Mutational analysis of a nanobody designed against tRNA-uridine aminocarboxypropyltransferase

The target was tRNA-uridine aminocarboxypropyltransferase from Protostomia, possibly a single domain of it: MYDLTDDFLNLDVFDDDSLSLKSKRATCDRCKRPLSVCWCPYLPRQPLQVQTNIYILQHPFEESRCLRTVPILQNCLEPDKCQVIIGKRFSQTRHPELVSVLTSPNTVLLYPGEDATDISSLATDQTYNLVLLDGTWSQAKGIYCQNSILKTLKKVQIKCDQKSKYVIRTQPCDSALSTLETAAIALATLERQPEIFQTLTHPLVALCNFQLEHGAEEHQSKEYKVEHGLWTKPLPRSVLNRLARRNAQVLYNQ

The starting nanobody, numbered sequentially along its chain, was: EVQLVESGGGVVQPGGSLRLSCAASGSISSGDVLAWYRQAPGKQRELVALIRSPDKTISADSVKGRFTISRVNAKDTVYLQMNSLRPEDTALYYCYMGRRVRGKVVEYWGQGTLVTVSS

Modelled complex:
Amino acid sequence: MYDLTDDFLNLDVFDDDSLSLKSKRATCDRCKRPLSVCWCPYLPRQPLQVQTNIYILQHPFEESRCLRTVPILQNCLEPDKCQVIIGKRFSQTRHPELVSVLTSPNTVLLYPGEDATDISSLATDQTYNLVLLDGTWSQAKGIYCQNSILKTLKKVQIKCDQKSKYVIRTQPCDSALSTLETAAIALATLERQPEIFQTLTHPLVALCNFQLEHGAEEHQSKEYKVEHGLWTKPLPRSVLNRLARRNAQVLYNQ
Amino acid sequence: EVQLVESGGGVVQPGGSLRLSCAASGSISSGDVLAWYRQAPGKQRELVALIRSPDKTISADSVKGRFTISRVNAKDTVYLQMNSLRPEDTALYYCYMGRRVRGKVVEYWGQGTLVTVSS
């Protein structure tokens, strides 16, 4: 049973934290989550072998998000098929290999716009480098605008009729596809293997199920209070202690 | 197989201009990525300017507003217009082409042309 004053803020280290921290949490060395909510058992038995190379330009603030899906993508693929480069500006000096990728004629950027073509229309006899921007829309737009080499890339997008071809998971997010779901649709399309989508999203389903089990336990509109009052800090400590926005990492780090 | 031959390098005073040319030994196609790189003594080779199509060009921040890459008609030639040259622009300048061949990328490099901006 979750102790009612448990562990979401530094100050609860004294009471609920010491109770909840008595057993050092065993964590998975691979995914870094507590074993009880580890998604590694849901990974494919063998890393997927794909021709497409994926490069994720990740906004630095994404590392602090509690529900991250990019590690799932990386762990489903062979080690060199999905590279994550964290930053807002990418230069030849700091990122020579990335700039080499961004100058390649087979590199495409997954980024919406009127000049973006349907990803399903790309030629099938080519191997692609697929670049994704990971972050909120504002963060991704910032990366796009701050790195003019990205503006030279052919832009592709996933059209609505493509999305309806796949089961869309908006949990724990409420609207847009996660980075993992987006990458999975793109990869399934480019590889001409629809089954890739289910393989890549299988661990996501498990992650979402873990969140649903713990989210239902923490309910009663704390999220409204946190979203509206967290900025003001006048909220009672007990309310803040009950819920951080870390529902995604609720068991992993808490 | 493509050969790239640069020309137009030389010695110029600060504030001056040069136009580099790169002739390709075959047709340049719309799928080709064309670029200029440079390497100064003791430094790593760096991208200077890139063109994928007439409306998709970029210049590096260090040369933005001063250098302009272009390609001319089906003359199979890439240019780099270099204005307001500075001593730090002194380098060996290389022409680059990235081309898809049977679904794979093949890279072609020229031998380089020296640009010296002397005080």
């Amino acid at each position: 049973m979750y102790d009612l004053t448990d562990d979401f803020l530094n100050l609860d280290v004294f009471d609920d934290d010491s109770l909840s921290l008595k057993s050092k949490r065993a964590t998975c060395d691979r995914c870094k989550r507590p074993l009880s909510v580890c998604w590694c058992p849901y990974l494919p038995r063998q890393p997927l072998q794909v021709q497409t190379n994926i490069y994720i330009l990740q906004h630095p603030f994404e590392e602090s998000r509690c529900l991250r899906t990019v590690p799932i993508l990386q762990n489903c693929l062979e080690p060199d098929k999905c590279q994550v480069i964290i930053g807002k500006r990418f230069s030849q000096t700091r990122h020579p290999e990335l700039v080499s990728v961004l100058t390649s004629p087979n590199t495409v950027l997954l980024y919406p716009g009127e000049d973006a073509t349907d990803i399903s229309s790309l030629a099938t006899d080519q191997t692609y480098n697929l670049v994704l921007l990971d972050g909120t829309w504002s963060q991704a737009k910032g990366i796009y605008c701050q790195n003019s080499i990205l503006k030279t890339l052919k832009k592709v997008q996933i059209k609505c009729d493509q999305k309806s071809k796949y089961v869309i998971r908006t949990q724990p997010c409420d609207s847009a596809l996660s980075t993992l779901e987006t990458a999975a649709i793109a990869l399934a399309t480019l590889e001409r293997q629809p089954e890739i989508f289910q393989t890549l999203t299988h661990p996501l389903v498990a992650l979402c199920n873990f969140q649903l089990e713990h989210g239902a336990e923490e309910h009663q509109s704390k999220e409204y209070k946190v979203e509206h009052g967290l900025w003001t800090k006048p909220l009672p400590r007990s309310v803040l202690n009950r819920l951080a926005r870390r529902n995604a990492q609720v068991l992993y780090n808490q | 197989e493509v050969q790239l031959v640069e020309s137009g390098g030389g010695v110029v005073q600060p504030g001056g201009s040069l136009r580099l040319s790169c002739a390709a030994s075959g047709s340049i196609s719309s799928g080709d990525v064309l670029a200029w790189y440079r390497q100064a003594p003791g430094k790593q080779r760096e991208l200077v300017a890139l063109i994928r199509s007439p409306d998709k060009t970029i210049s590096a921040d260090s040369v933005k507003g001063r250098f302009t890459i272009s390609r001319v008609n089906a003359k199979d030639t890439v240019y780099l217009q270099m204005n307001s040259l500075r001593p730090e622009d002194t380098a060996l300048y290389y022409c680059y082409m990235g081309r898809r061949v049977r679904g794979k990328v093949v890279e072609y490099w020229g031998q380089g042309t020296l640009v010296t901006v002397s005080s």

All structures and changes in binding were computed, not measured.

The first candidate carried R52Q/G98Y/R100I, and its predicted hold on the target was far looser. In the parent sequence, the binder's Arg52 in CDR2 hydrogen-bonded to the target backbone at Leu102, Ser104 and Thr152, while Arg100 in CDR3 bonded to target Pro105 and Gln126. Glutamine is shorter than arginine, the isoleucine side chain cannot hydrogen-bond, and tyrosine added bulk where Gly98 had only grazed target Pro105. Any of these could have contributed, but the candidate could not be placed reliably on the target and was dropped.

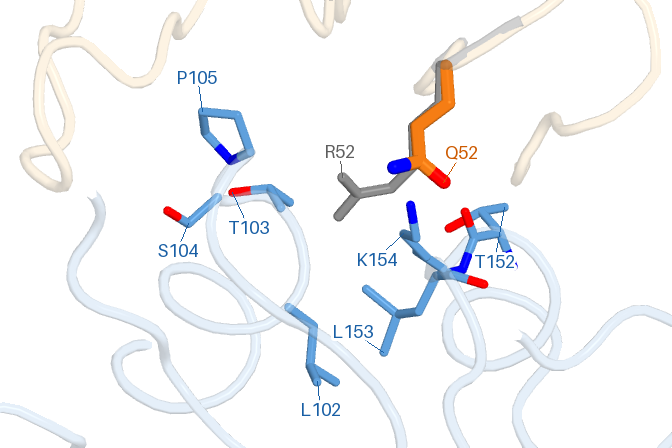
R52Q near target Leu102, Ser104 and Thr152, with the candidate laid onto the parent pose and the old side chain gray, the new one orange and target residues blue. The close-ups each come from a single predicted structure, whose polar contacts are dashed; the text goes by what most predictions agree on, which may be fewer bonds.

Per the model, G98A/G103N probably left recognition of the target intact. In CDR3, the added methyl group of Ala98 rested against target Pro105, although the binder's Arg100 lost its packing there. Asn103, like the glycine before it, only brushed the target loop from Asp125 to Thr127. The parent sequence was kept.

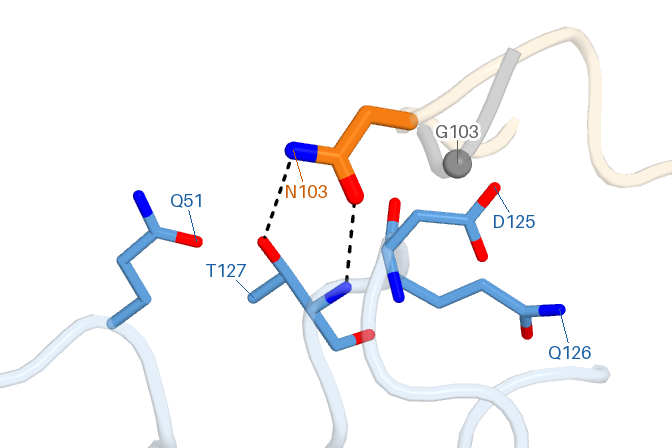
G103N beside target Asp125, Gln126 and Thr127.

When K56E/G103F was assessed, the binder fell far short of the parent sequence in predicted binding. Its Lys56 had lain against target Thr152, and glutamate shortened that side chain and reversed its charge. Phenylalanine replaced a flexible CDR3 glycine near target Gln126. Either the charge or the bulk may have been unfavorable, but no dependable pose emerged to distinguish them, and neither mutation was retained.

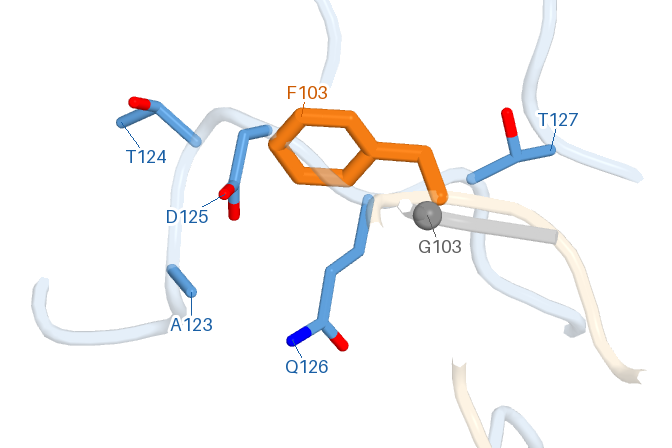
G103F near target Asp125, Gln126 and Thr127, with the candidate laid onto the parent pose.

Predicted affinity for G31M/K56R/I58Y was greatly improved. The binder's Arg56 kept the packing on target Thr152 and added a hydrogen bond to its backbone, an interaction well suited to a guanidinium group. Tyr58 lay against the target's helical Ser148 and Ile149, giving up the contact that isoleucine had made with Thr152. Met31 in CDR1 found no steady partner. Elsewhere, binder Asp32 met target Pro105, and framework Leu47 gained a backbone hydrogen bond to target Gln92 and contact with Val99. The contacts pointed toward the CDR2 mutations, although none was tested alone. This candidate became the parent sequence.

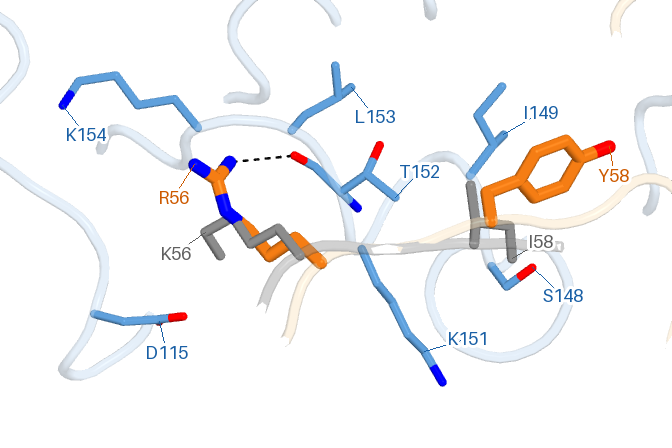
K56R and I58Y with target Ser148, Ile149 and Thr152.

The R56M/Y58W mutant was expected to bind about as avidly as the parent sequence. Met56 still touched target Thr152 but could not hydrogen-bond to its backbone, and the binder's Arg52 also lost its bond to that residue. Trp58 covered target Ser148, Ile149 and Thr152 and formed a hydrogen bond with Ser148. Gains and losses may have cancelled, and the parent sequence stood.

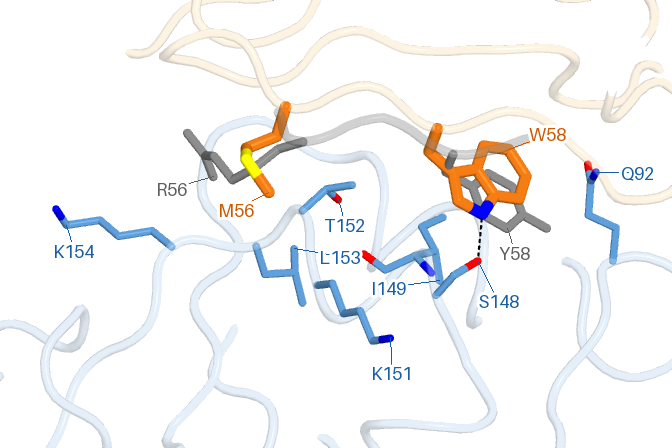
R56M and Y58W with target Ser148, Ile149 and Thr152.

With V33Y/T57H/G98L, the modelled hold on the target was much looser. Val33 in CDR1 had fitted against target Thr103 and Pro105. The larger Tyr33 hydrogen-bonded to the Thr103 backbone, and Leu98 reached Pro105, while His57 stayed at the margin of the site. The pose shifted, however, and the binder's Asp32 lost target Pro105 while Glu46 and Leu47 lost their interactions with target Gln92. Added bulk near Pro105 plausibly displaced the binder at a cost that new contacts did not repay. The candidate was discarded.

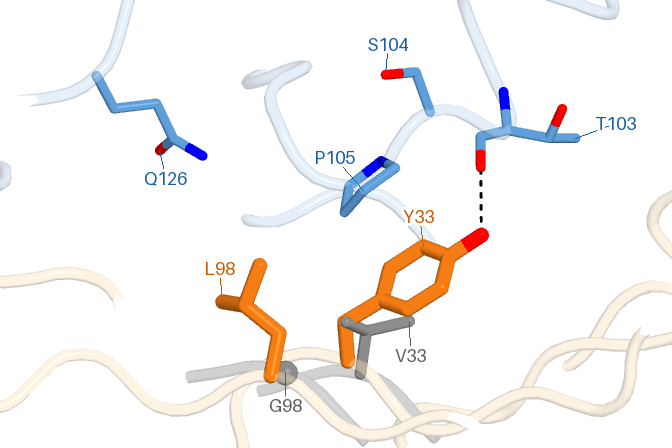
V33Y and G98L near target Thr103, Ser104 and Pro105, with the parent binder laid onto the new pose.

On assessment, L50W/R56F/Y58D was predicted to underperform the parent sequence by a wide margin. The binder's Leu50 had nestled among target Thr103, Ile149 and Thr152, where tryptophan may have been too large. Phe56 could not supply arginine's hydrogen bond, and Asp58 replaced an aromatic ring with a small charged group at the position facing target Ile149. These explanations remained tentative without a reliable pose, and the mutations were not kept.

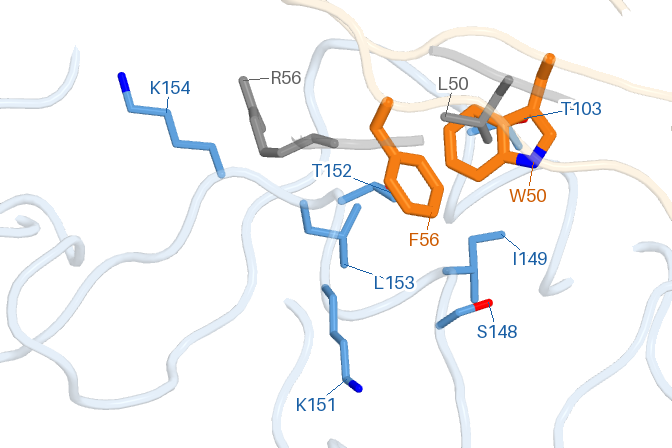
L50W and R56F with target Thr103, Ile149 and Thr152.

Computed affinity for Y58W/R100V was improved. Trp58 preserved the packing on target Ser148 and Ile149 and added a hydrogen bond to Ser148. Val100 stayed against target Pro105 and Gln126 but gave up arginine's bond to the Pro105 backbone and its contact with Asn106. Other contacts also disappeared, including a backbone bond between binder Gly103 and target Asp125, so the contacts explained the gain only partly. A compact nonpolar side chain may suit the proline ring, but the two mutations were not separated. Both were carried into the new parent sequence.

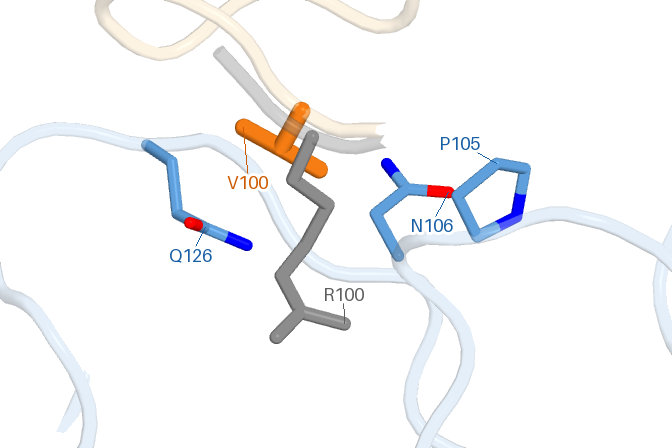
R100V with target Pro105, Asn106 and Gln126.

The R52W/W58F/Y96R mutant was predicted to bind far less avidly than the parent sequence. Trp52 spread over target Thr103 to Pro105 and hydrogen-bonded to Thr152, but arginine's bonds to the Leu102 and Ser104 backbone were gone. Phe58 lost the bond to target Ser148, whereas Arg96 gained one to the target's Thr103 backbone. An indole has a single donor and probably could not replace a guanidinium bridging separate stretches of backbone. The parent sequence was retained.

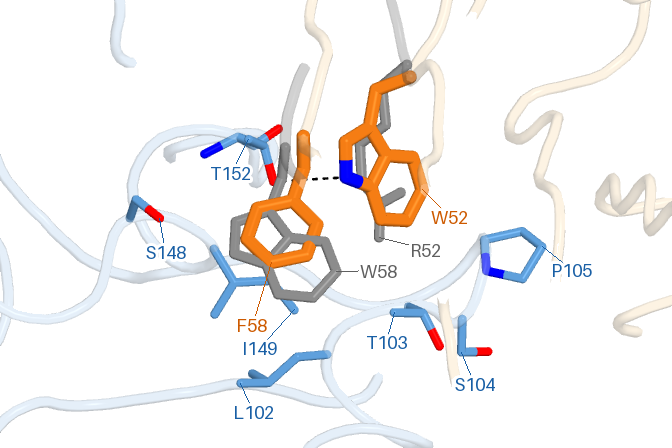
R52W and W58F with target Leu102, Ser104, Ser148 and Thr152.

The next candidate, R56Q/W58Y/G98M, had a far looser predicted hold on the target. It yielded no trustworthy pose and was set aside. Tyr58 had been accommodated in an earlier parent sequence, which made the other mutations likelier causes. Gln56 may not have reached the target's Thr152 backbone as arginine did, and Met98 again put a large side chain at the position beside target Pro105.

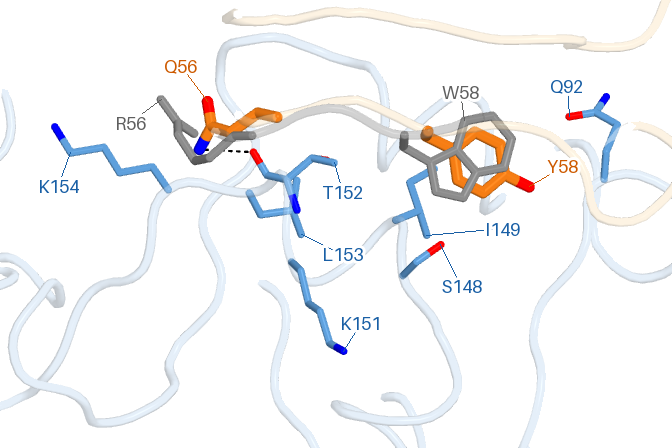
R56Q and W58Y with target Ser148, Ile149 and Thr152.

According to the model, T57L/V100S/V105H probably impaired recognition of the target. Ser100 scarcely reached target Pro105 and Gln126, where valine had packed, and the binder's His105 traded contact with target Asn106 for Ser104. Leu57 remained peripheral, like the threonine it replaced, and binder Arg52 lost contact with target Leu153. Reduced nonpolar cover of the target's proline was a plausible cause. The mutations were not carried forward.

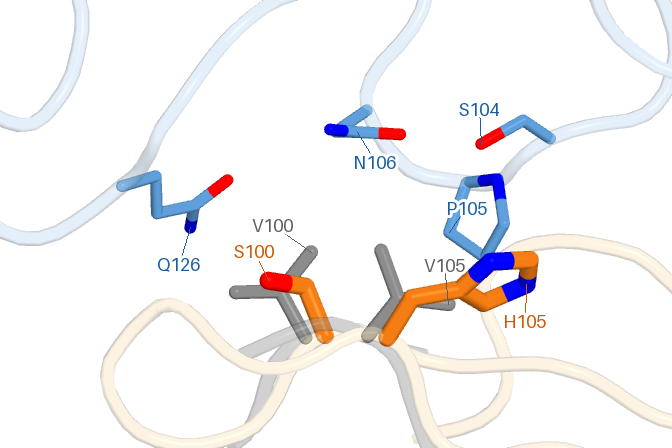
V100S and V105H with target Ser104, Pro105, Asn106 and Gln126.

When G98A/G103A was assessed, the binder performed like the parent sequence in the prediction. The new methyl groups turned glancing contacts into packing, Ala98 on target Pro105 and Ala103 on target Gln126, while binder Arg52 lost contact with target Leu153. Both CDR3 positions appeared to have room for a small side chain without benefiting from it, and the glycines were kept.

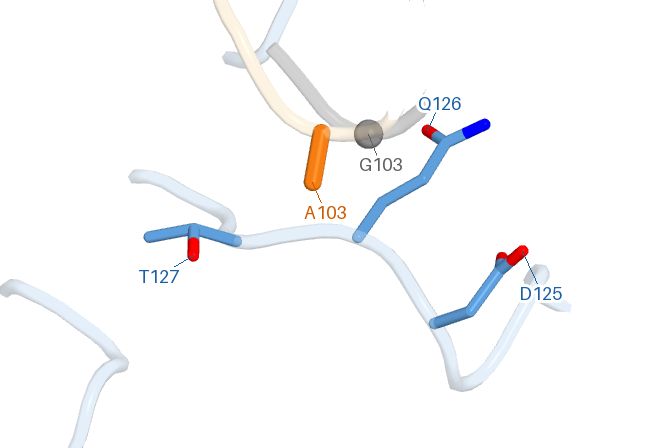
G103A beside target Asp125, Gln126 and Thr127.

Predicted affinity for L50M/R52M/T57Y was severely compromised. Met50 kept leucine's contacts and added target Ile149, and Tyr57 hardly engaged the target. Met52 still lay along target Thr152 and Leu153 but made none of arginine's hydrogen bonds to the backbone. Because packing was preserved, the loss of these bonds was the most likely explanation. The parent sequence was unchanged.

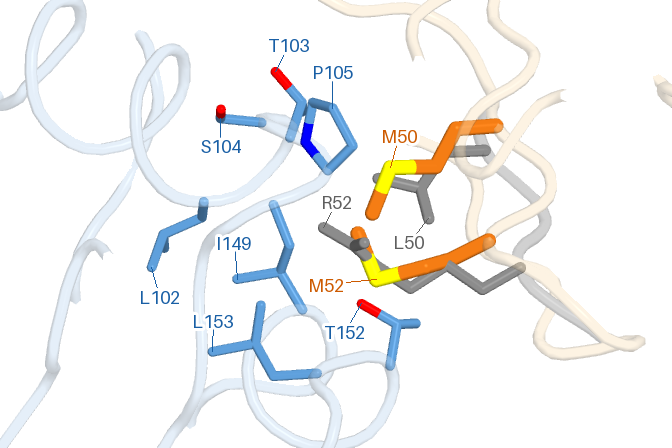
L50M and R52M with target Leu102, Thr103, Ser104, Ile149 and Thr152.

The W58Y/G98S/V105P mutant was expected to bind much as the parent sequence did. Tyr58 kept the aromatic packing on target Ser148 and Ile149 without the hydrogen bond, and the small Ser98 settled against target Pro105. Proline at binder position 105 reproduced valine's contacts with target Pro105 and Asn106, consistent with their similarly compact, nonpolar shapes. Binder Leu47 lost its bond to target Gln92 with no evident net cost. The candidate was not adopted.

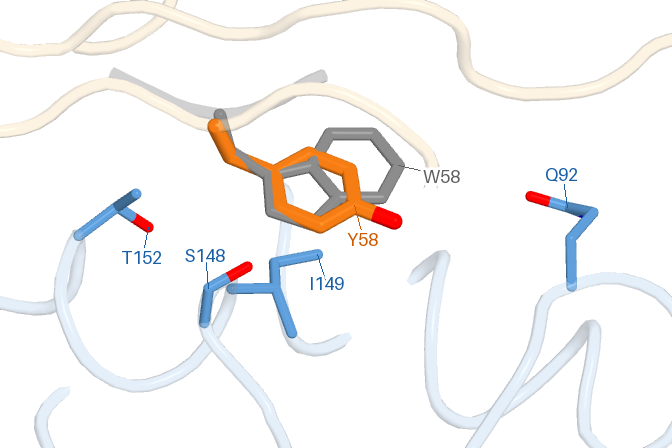
W58Y with target Gln92, Ser148, Ile149 and Thr152.

The best design was the eighth candidate, which differed from the start by G31M/K56R/I58W/R100V and was predicted to bind far better, with a confidently modelled interface: EVQLVESGGGVVQPGGSLRLSCAASGSISSMDVLAWYRQAPGKQRELVALIRSPDRTWSADSVKGRFTISRVNAKDTVYLQMNSLRPEDTALYYCYMGRVVRGKVVEYWGQGTLVTVSS

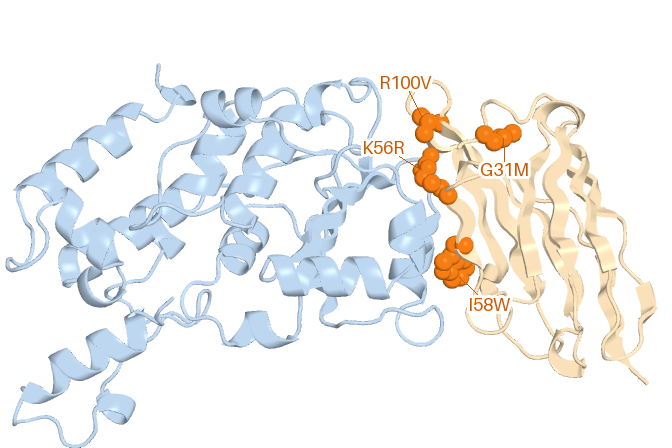
The whole final complex, with the target pale blue, the binder pale orange and side chains that differ from the start as orange spheres.

Overall, the predictions favored a binder anchored through CDR2. Arg52 bridged the target backbone at Leu102, Ser104 and Thr152, and Leu50 packed between target Thr103 and Thr152. Position 56 suited a long side chain against Thr152, with arginine adding a hydrogen bond and methionine tolerated alongside Trp58. Position 58 suited tryptophan or tyrosine over target Ser148 and Ile149. Around target Pro105, the predictions favored compact nonpolar residues: valine at binder positions 33 and 100, and valine or proline at 105. The framework added a backbone hydrogen bond from Leu47 to target Gln92 and a salt bridge from Asp61 to target Arg89.

The predictions most consistently disfavored candidates that replaced the binder's Arg52 or put a large residue at 98, where glycine, alanine and serine were tolerated. Bulky aromatics at binder positions 33, 50 or 103, acidic residues at 56 or 58, and serine at 100 also accompanied weaker predicted binding, although each was tested only together with other mutations.